Scientist: The target is a CFEM domain-containing extracellular membrane protein from sordariomyceta, possibly just one domain of it: MKFLFVLLLTASTAYGCGDNAYRCKHPDKSVNDMWKVTHRICDELKEDDCYCSHWAEYYCDPSGDNINEFKRRCNNEGENWYWSEC

The starting binder is a nanobody: QVQLQESGGGLVQPGGSLRLSCAASGFTFSDAYMYWVRQAPEKGLEWVSTIDARDGTTYYKDSVKGRFTVSRDNAKNTLYLQMNSLKPEDAAQYYCAAREELPRDDLYYRGQGTQVTVSS

Computed backbone of the complex, before any changes:
């Protein structure tokens, strides 16, 4: 019985977001491109993903000083990039 | 090519009702997540409601739960928002929005909006 790989896959399942979850957005990028940026910054900050049922999309759930750092990195990703809250 | 056209807004008294419609074209409506969002003057865009693409699950902002009902008619490519027990704080420009699940990239679309005014 080989459940180890299944547990690893299920361990990546994100929990539901609260009010303080954020993502990076750009008006001219696809959802997938925006998610790649959000996910990368979230991983760099060693923070967890969460699922935002409001937008049916994954967000970053930063804590402490990383809340402002996530927002700053979204804004600094490039021209017309910004942060948005769940 | 993609079009979202909201309608059904207007002036209503507190406690009244309105039904908003959003006619959609240019994408596969039945595969789309659909949203209602709103914006009051000099305020940010506020999420109101979502209806899931696949299972039709609905989600509501807490302040509208029990008063608003989102629904869709895939045969007519139309999204609806039934708004009951309207309050002055519900007054806003209402937009429908869509996210189509494409094999490679999802894209977001938004309409031009319809105005809801609540006053006695």
């Amino acid at each position: 019985m080989k459940f180890l790989f299944v547990l690893l896959l299920t361990a990546s399942t994100a929990y539901g977001c609260g009010d303080n979850a954020y993502r990076c957005k750009h008006p001219d990028k696809s959802v997938n491109d925006m998610w790649k940026v959000t996910h990368r910054i979230c991983d760099e900050l060693k923070e967890d993903d969460c699922y935002c049922s409001h937008w049916a999309e994954y967000y970053c759930d930063p804590s402490g000083d990383n809340i402002n750092e996530f927002k700053r990195r979204c804004n600094n990703e490039g021209e017309n990039w910004y942060w948005s809250e769940c | 090519q993609v079009q979202l056209q909201e309608s059904g807004g207007g002036l209503v008294q507190p406690g009244g009702s309105l039904r908003l419609s959003c006619a959609a074209s240019g994408f596969t409506f039945s595969d789309a997540y659909m949203y209602w969002v709103r914006q009051a003057p000099e305020k940010g865009l506020e999420w109101v409601s979502t209806i899931d693409a696949r299972d039709g699950t609905t989600y509501y902002k807490d302040s509208v739960k029990g008063r608003f009902t989102v629904s869709r008619d895939n045969a007519k490519n139309t999204l609806y928002l039934q708004m009951n027990s309207l309050k002055p704080e519900d007054a806003a420009q209402y937009y429908c929005a869509a996210r189509e699940e494409l094999p490679r990239d999802d894209l977001y679309y938004r309409g031009q909006g319809t105005q809801v005014t609540v006053s006695s």

What is the site like?

Colleague: It includes the target's basic K2, R23 and K25, a stretch from D28 to N32 that enters a helix, and a loop carrying S53, H54 and W55, followed by A56 and E57. Numbering is sequential along each chain, not an antibody scheme. All structures and binding changes here are computed predictions rather than observations.

Scientist: What does T50->N do in the binder's CDR2?

Colleague: The starting design has no reliable pose, so T50's contacts are unknown. The substitution gives a predicted loss, and the pose stays too uncertain to explain it.

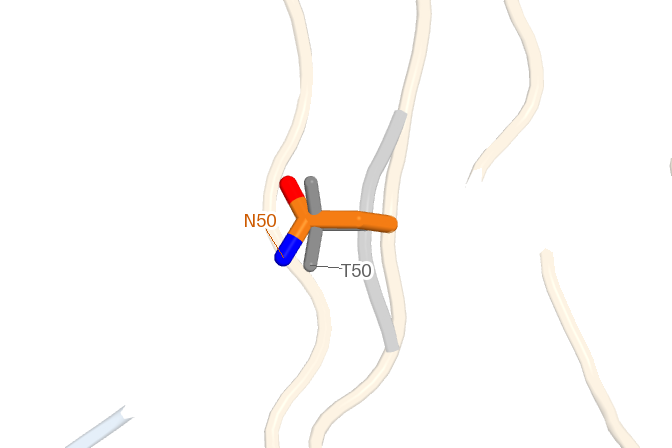
T50->N is shown with the old side chain gray and the new one orange; target residues, blue in other close-ups, are too distant to appear. Each close-up shows one of several predicted models, with close polar atoms joined by dashes; a bond that most other predictions lack is treated as absent in the text.

Scientist: And Y35->S + Y59->N + D105->Y, one in each CDR?

Colleague: These residues have no known partners either. Together they bring a predicted loss, again with no dependable structure to interpret.

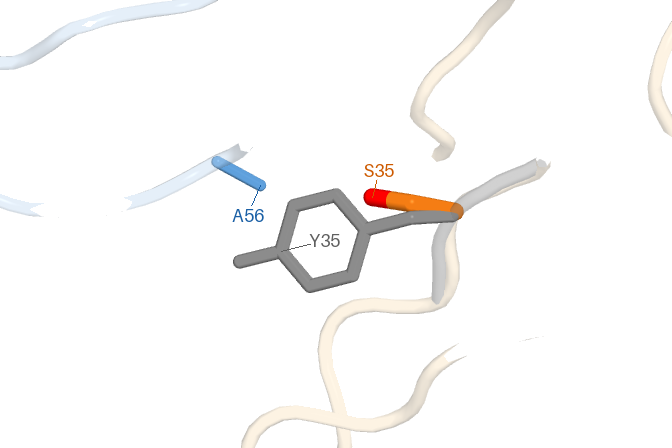
Y35->S is shown with target A56.

Scientist: What about R104->Y + L107->Y + Y108->E in CDR3?

Colleague: From the same unplaced start, this is a predicted gain and becomes the baseline, the best design so far. The binder now has a defined pose. Its E108 forms salt bridges with target R23 and K25 and touches V31, while Y107 rests against target K29 and S30. Binder Y104 has no consistent partner. An acid facing two basic side chains plausibly helps, but no single substitution can take the credit.

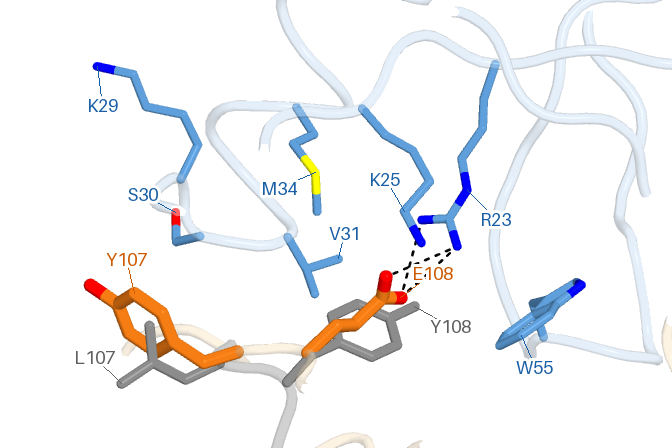
Y108->E and L107->Y are shown with target R23, K25, K29, S30 and V31.

Scientist: On that baseline, how does Y33->N in CDR1 fare?

Colleague: Y33 makes no persistent contact with the target. Replacing it causes a large predicted loss and leaves the pose uncertain. The contacts don't explain this, though the ring might support the binder's loops.

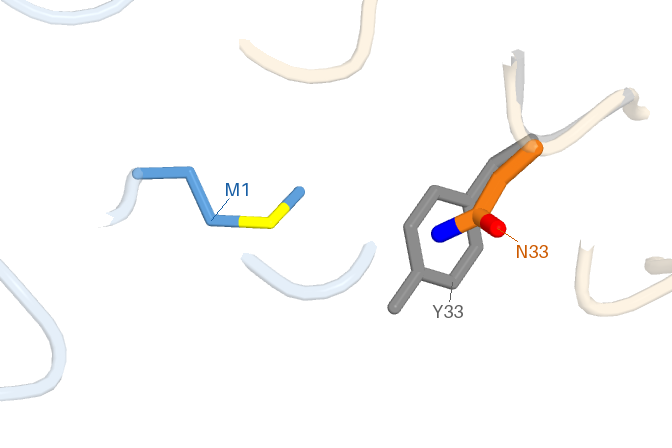
Y33->N is shown with target M1.

Scientist: What happens with L102->E + D105->H + D106->F?

Colleague: In CDR3, L102 has no steady partner. D105 hydrogen-bonds to target S30 and the N32 backbone, though it lies near the like-charged D33. D106 pairs backbone to backbone with target V31. The predicted loss is large, with no reliable pose. Bulky rings may disrupt that close polar fit, but the three effects can't be separated.

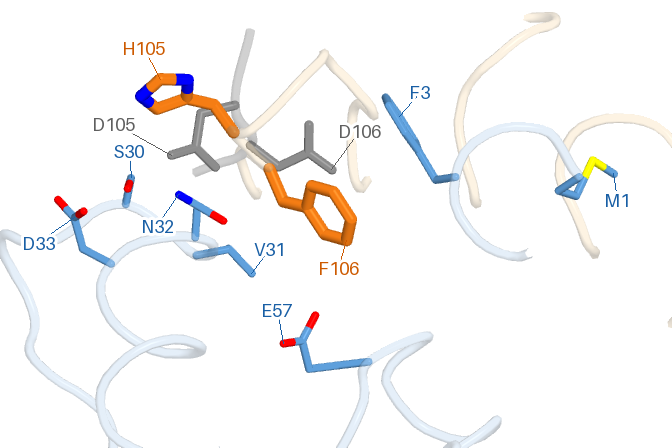
D105->H and D106->F are shown with target S30, V31, N32 and D33.

Scientist: And E101->D + Y107->L + E108->Y?

Colleague: E101 in CDR3 grazes target K2, Y107 lies against target K29 and S30, and E108 pairs with target R23 and K25. This variant shows a large predicted loss and can't be placed with confidence. Restoring the starting residues at 107 and 108 probably removes useful packing and charge pairing.

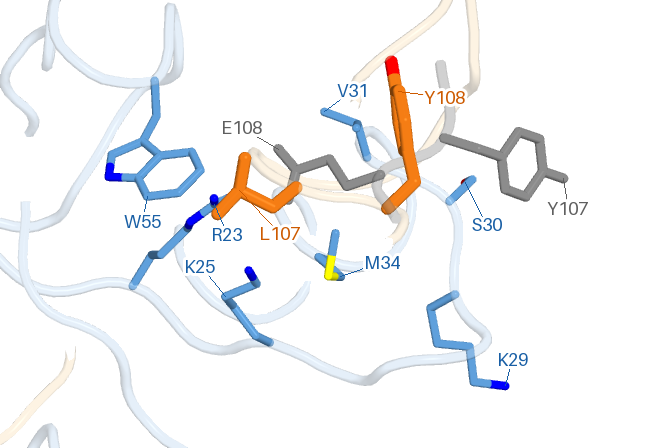
E108->Y and Y107->L are shown with target R23, K25, K29 and S30.

Scientist: What does Y107->F do alone?

Colleague: It removes the hydroxyl from the ring lying on target K29 and S30. A predicted loss follows, and the pose becomes uncertain. The hydroxyl may suit these polar neighbours, although no hydrogen bond is modelled for it.

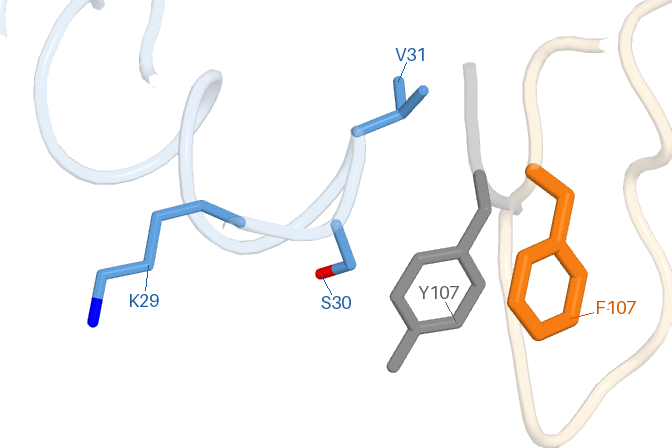
Y107->F is shown with target K29, S30 and V31.

Scientist: How about Y35->N in CDR1?

Colleague: Y35 sits against target H54 and W55 and hydrogen-bonds to the W55 backbone. Asparagine brings a predicted loss, with no settled pose. A small polar side chain probably covers those rings poorly.

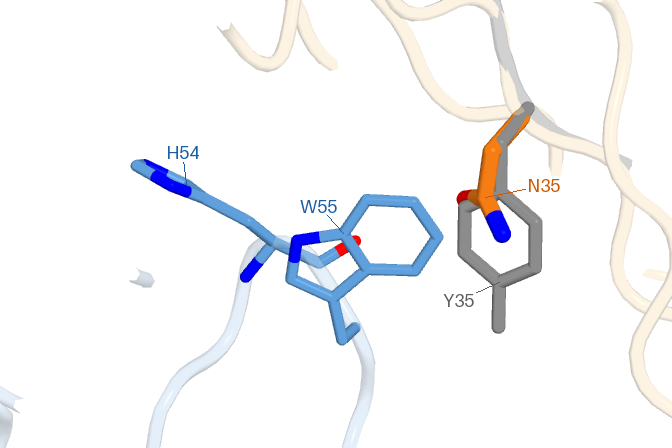
Y35->N is shown with target H54 and W55.

Scientist: And Y35->L?

Colleague: It replaces the same tyrosine beside target H54 and W55. The result is a predicted gain, so L35 joins the baseline. Leucine keeps only the packing against W55, and binder E108 now touches W55 too. A compact hydrophobic contact seems to matter more here than the hydrogen bond.

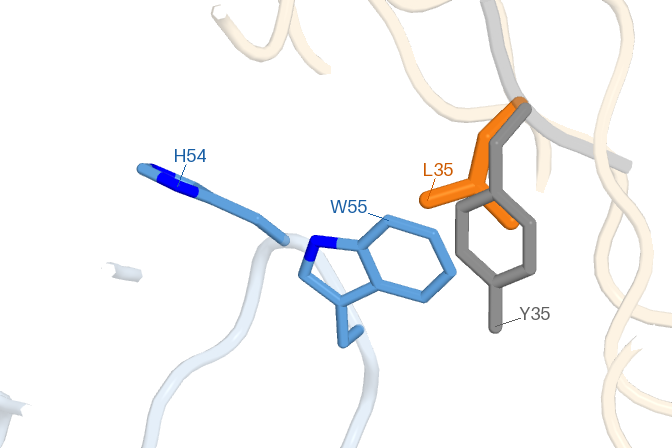
Y35->L is shown with target H54 and W55.

Scientist: What does Y33->F do?

Colleague: In this baseline, Y33 touches target A56. Predicted binding is essentially unchanged, and tyrosine stays. Phenylalanine makes the same contact. Taken with the asparagine variant, that suggests the ring matters and its hydroxyl is dispensable.

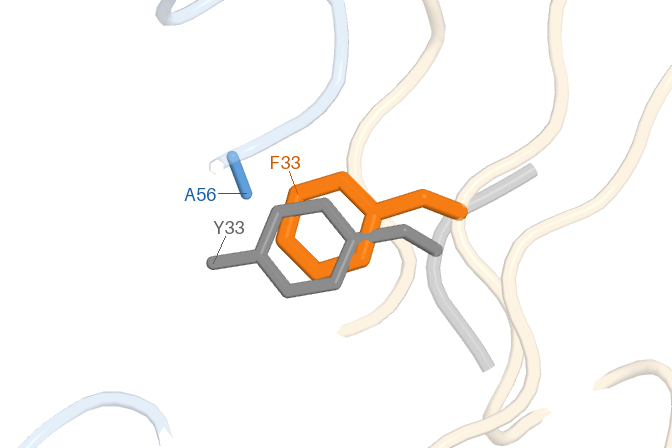
Y33->F is shown with target A56.

Scientist: What about E101->D by itself?

Colleague: E101 now has no lasting target contact. Shortening it by one carbon yields a large predicted gain and a new baseline. D101 only brushes target K2, but the backbone of binder L102 gains a hydrogen bond to K2, so the benefit may come through loop shape. The earlier variant containing D101 probably suffered from its other substitutions, though its background also differed at position 35.

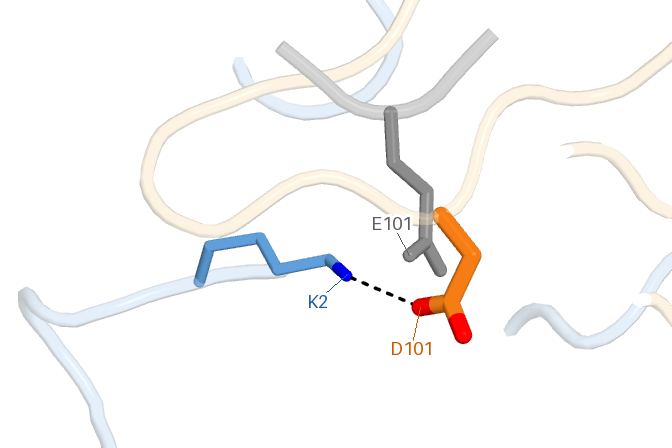
E101->D is shown with target K2.

Scientist: How does D106->H fare?

Colleague: D106 now forms a salt bridge with target K2, besides its packing and backbone bond with V31. Histidine produces a large predicted loss. The V31 contacts survive, but the salt bridge and binder L102's bond to K2 disappear. The negative charge likely helps hold that lysine against the loop.

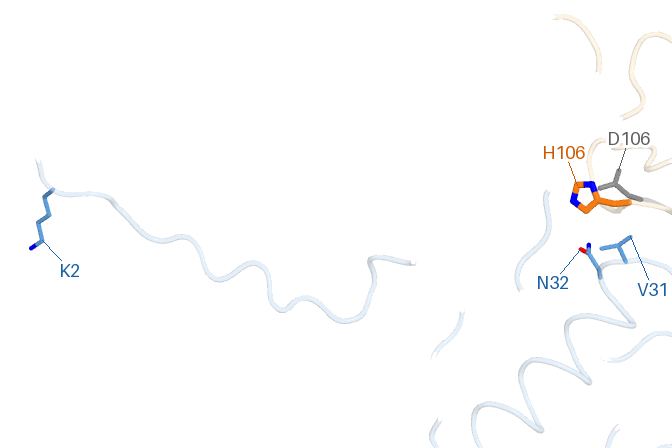
D106->H is shown with target K2, V31 and N32.

Scientist: And P103->M, also in CDR3?

Colleague: P103 makes only glancing contact with target K2. There is a large predicted loss. Methionine finds no steady partner, and three other binder contacts go: R99's packing against target A56, L102's bond to target K2, and D105's bond to the target N32 backbone. Proline's rigidity may keep the whole loop aligned.

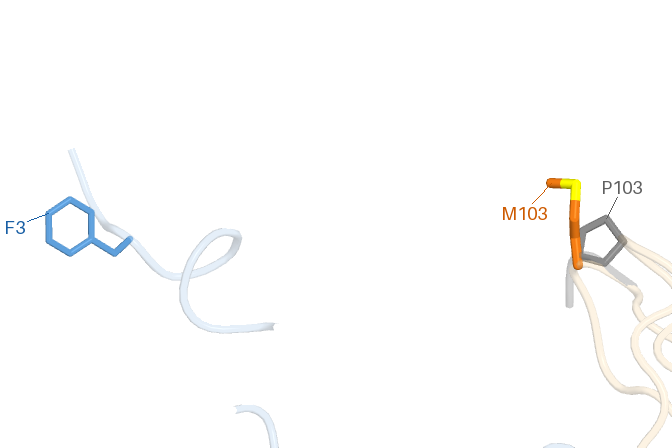
P103->M is shown with target F3.

Scientist: What comes of Y104->W?

Colleague: Y104 now hydrogen-bonds through its backbone to target N32. Tryptophan gives a large predicted loss and no trustworthy pose. A backbone bond doesn't explain a side-chain preference, but the larger ring might not fit this loop shape.

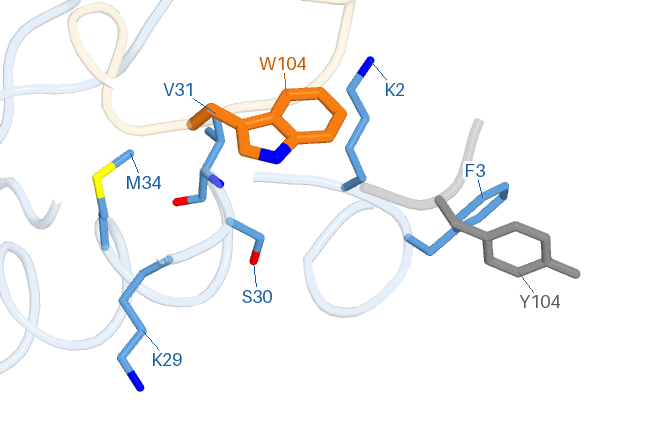
Y104->W is shown with target K2, F3, K29, S30, V31 and M34.

Scientist: And Y104->L + D105->L + D106->E?

Colleague: Y104 bonds to target N32, D105 to target S30 and N32, and D106 to target K2 and V31. Changing all three leads to a large predicted loss, with the pose unresolved. Leucine's side chain can't make D105's hydrogen bonds, and glutamate reaches farther than aspartate, but any of the three substitutions could contribute.

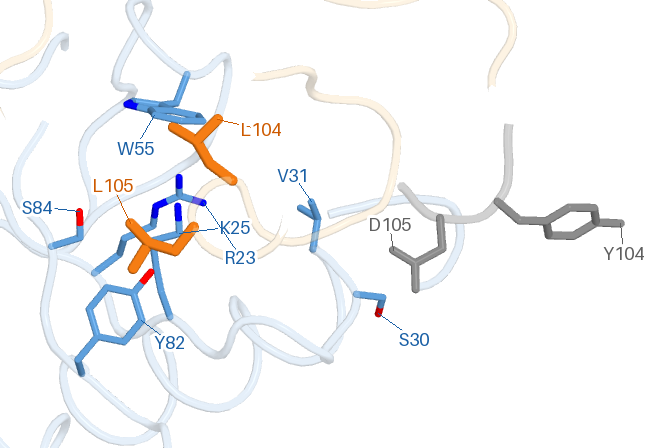
D105->L and Y104->L are shown with target R23, K25, S30, V31 and W55.

Scientist: What about L35->Y + Y104->I + E108->Y?

Colleague: L35 touches target W55, Y104 bonds to target N32, and E108 pairs with target R23 and K25. This variant has a large predicted loss. Y35 regains its bond to the W55 backbone, I104 has no stable contact, and Y108 hydrogen-bonds to R23 and leans on target V31 and M34 but forms no salt bridges.

Binder framework residues V37 and W47 gain contacts around target H54 and W55, while binder A97, R99 and D105 each lose one. The added contacts apparently can't make up for lost charge pairing and a disturbed CDR3, although no substitution is isolated here.

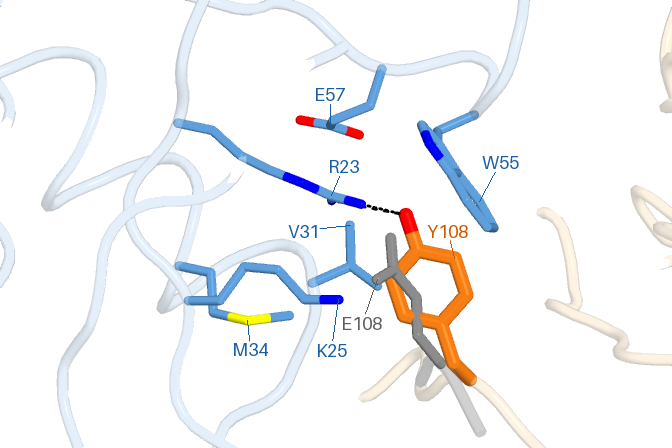
E108->Y is shown with target R23, K25, V31, M34 and W55.

Scientist: Which design is best overall?

Colleague: The one carrying Y35->L + E101->D + R104->Y + L107->Y + Y108->E, a large predicted gain over the start with a confidently modelled interface: QVQLQESGGGLVQPGGSLRLSCAASGFTFSDAYMLWVRQAPEKGLEWVSTIDARDGTTYYKDSVKGRFTVSRDNAKNTLYLQMNSLKPEDAAQYYCAAREDLPYDDYEYRGQGTQVTVSS

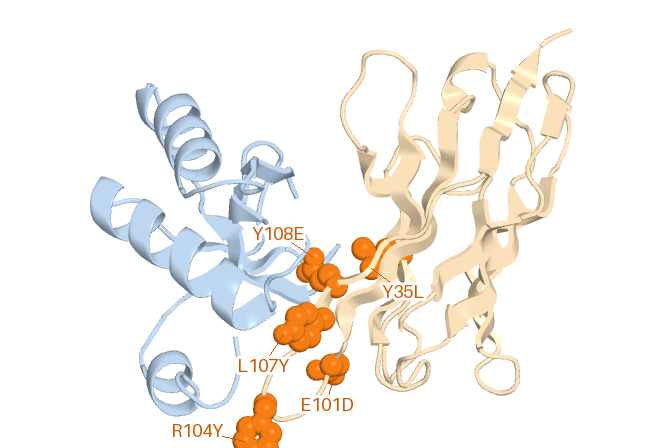
The final complex is shown with the target pale blue, the binder pale orange and the side chains that differ from the start as orange spheres.

Scientist: So what does this target want from a binder?

Colleague: The predictions favor a precisely shaped, acidic CDR3: E108 for target R23 and K25, D106 for target K2 and V31, and D105 for target S30 and N32. They also favor Y107 against target K29 and S30, plus the short D101, rigid P103 and Y104, which may position the loop.

Around the target's W55, they favor compact hydrophobic side chains at binder L35 and A97, with an aromatic ring at binder position 33 beside target A56. Binder R99 adds a modelled salt bridge to target E57, and binder W47, T50 and Y59 meet target H54 and S53, though the variants say little about alternatives there.

The predictions argue against replacing the CDR3 acids with bulky neutral residues, putting asparagine at 33 or 35, removing the proline, enlarging Y104 or dropping Y107's hydroxyl.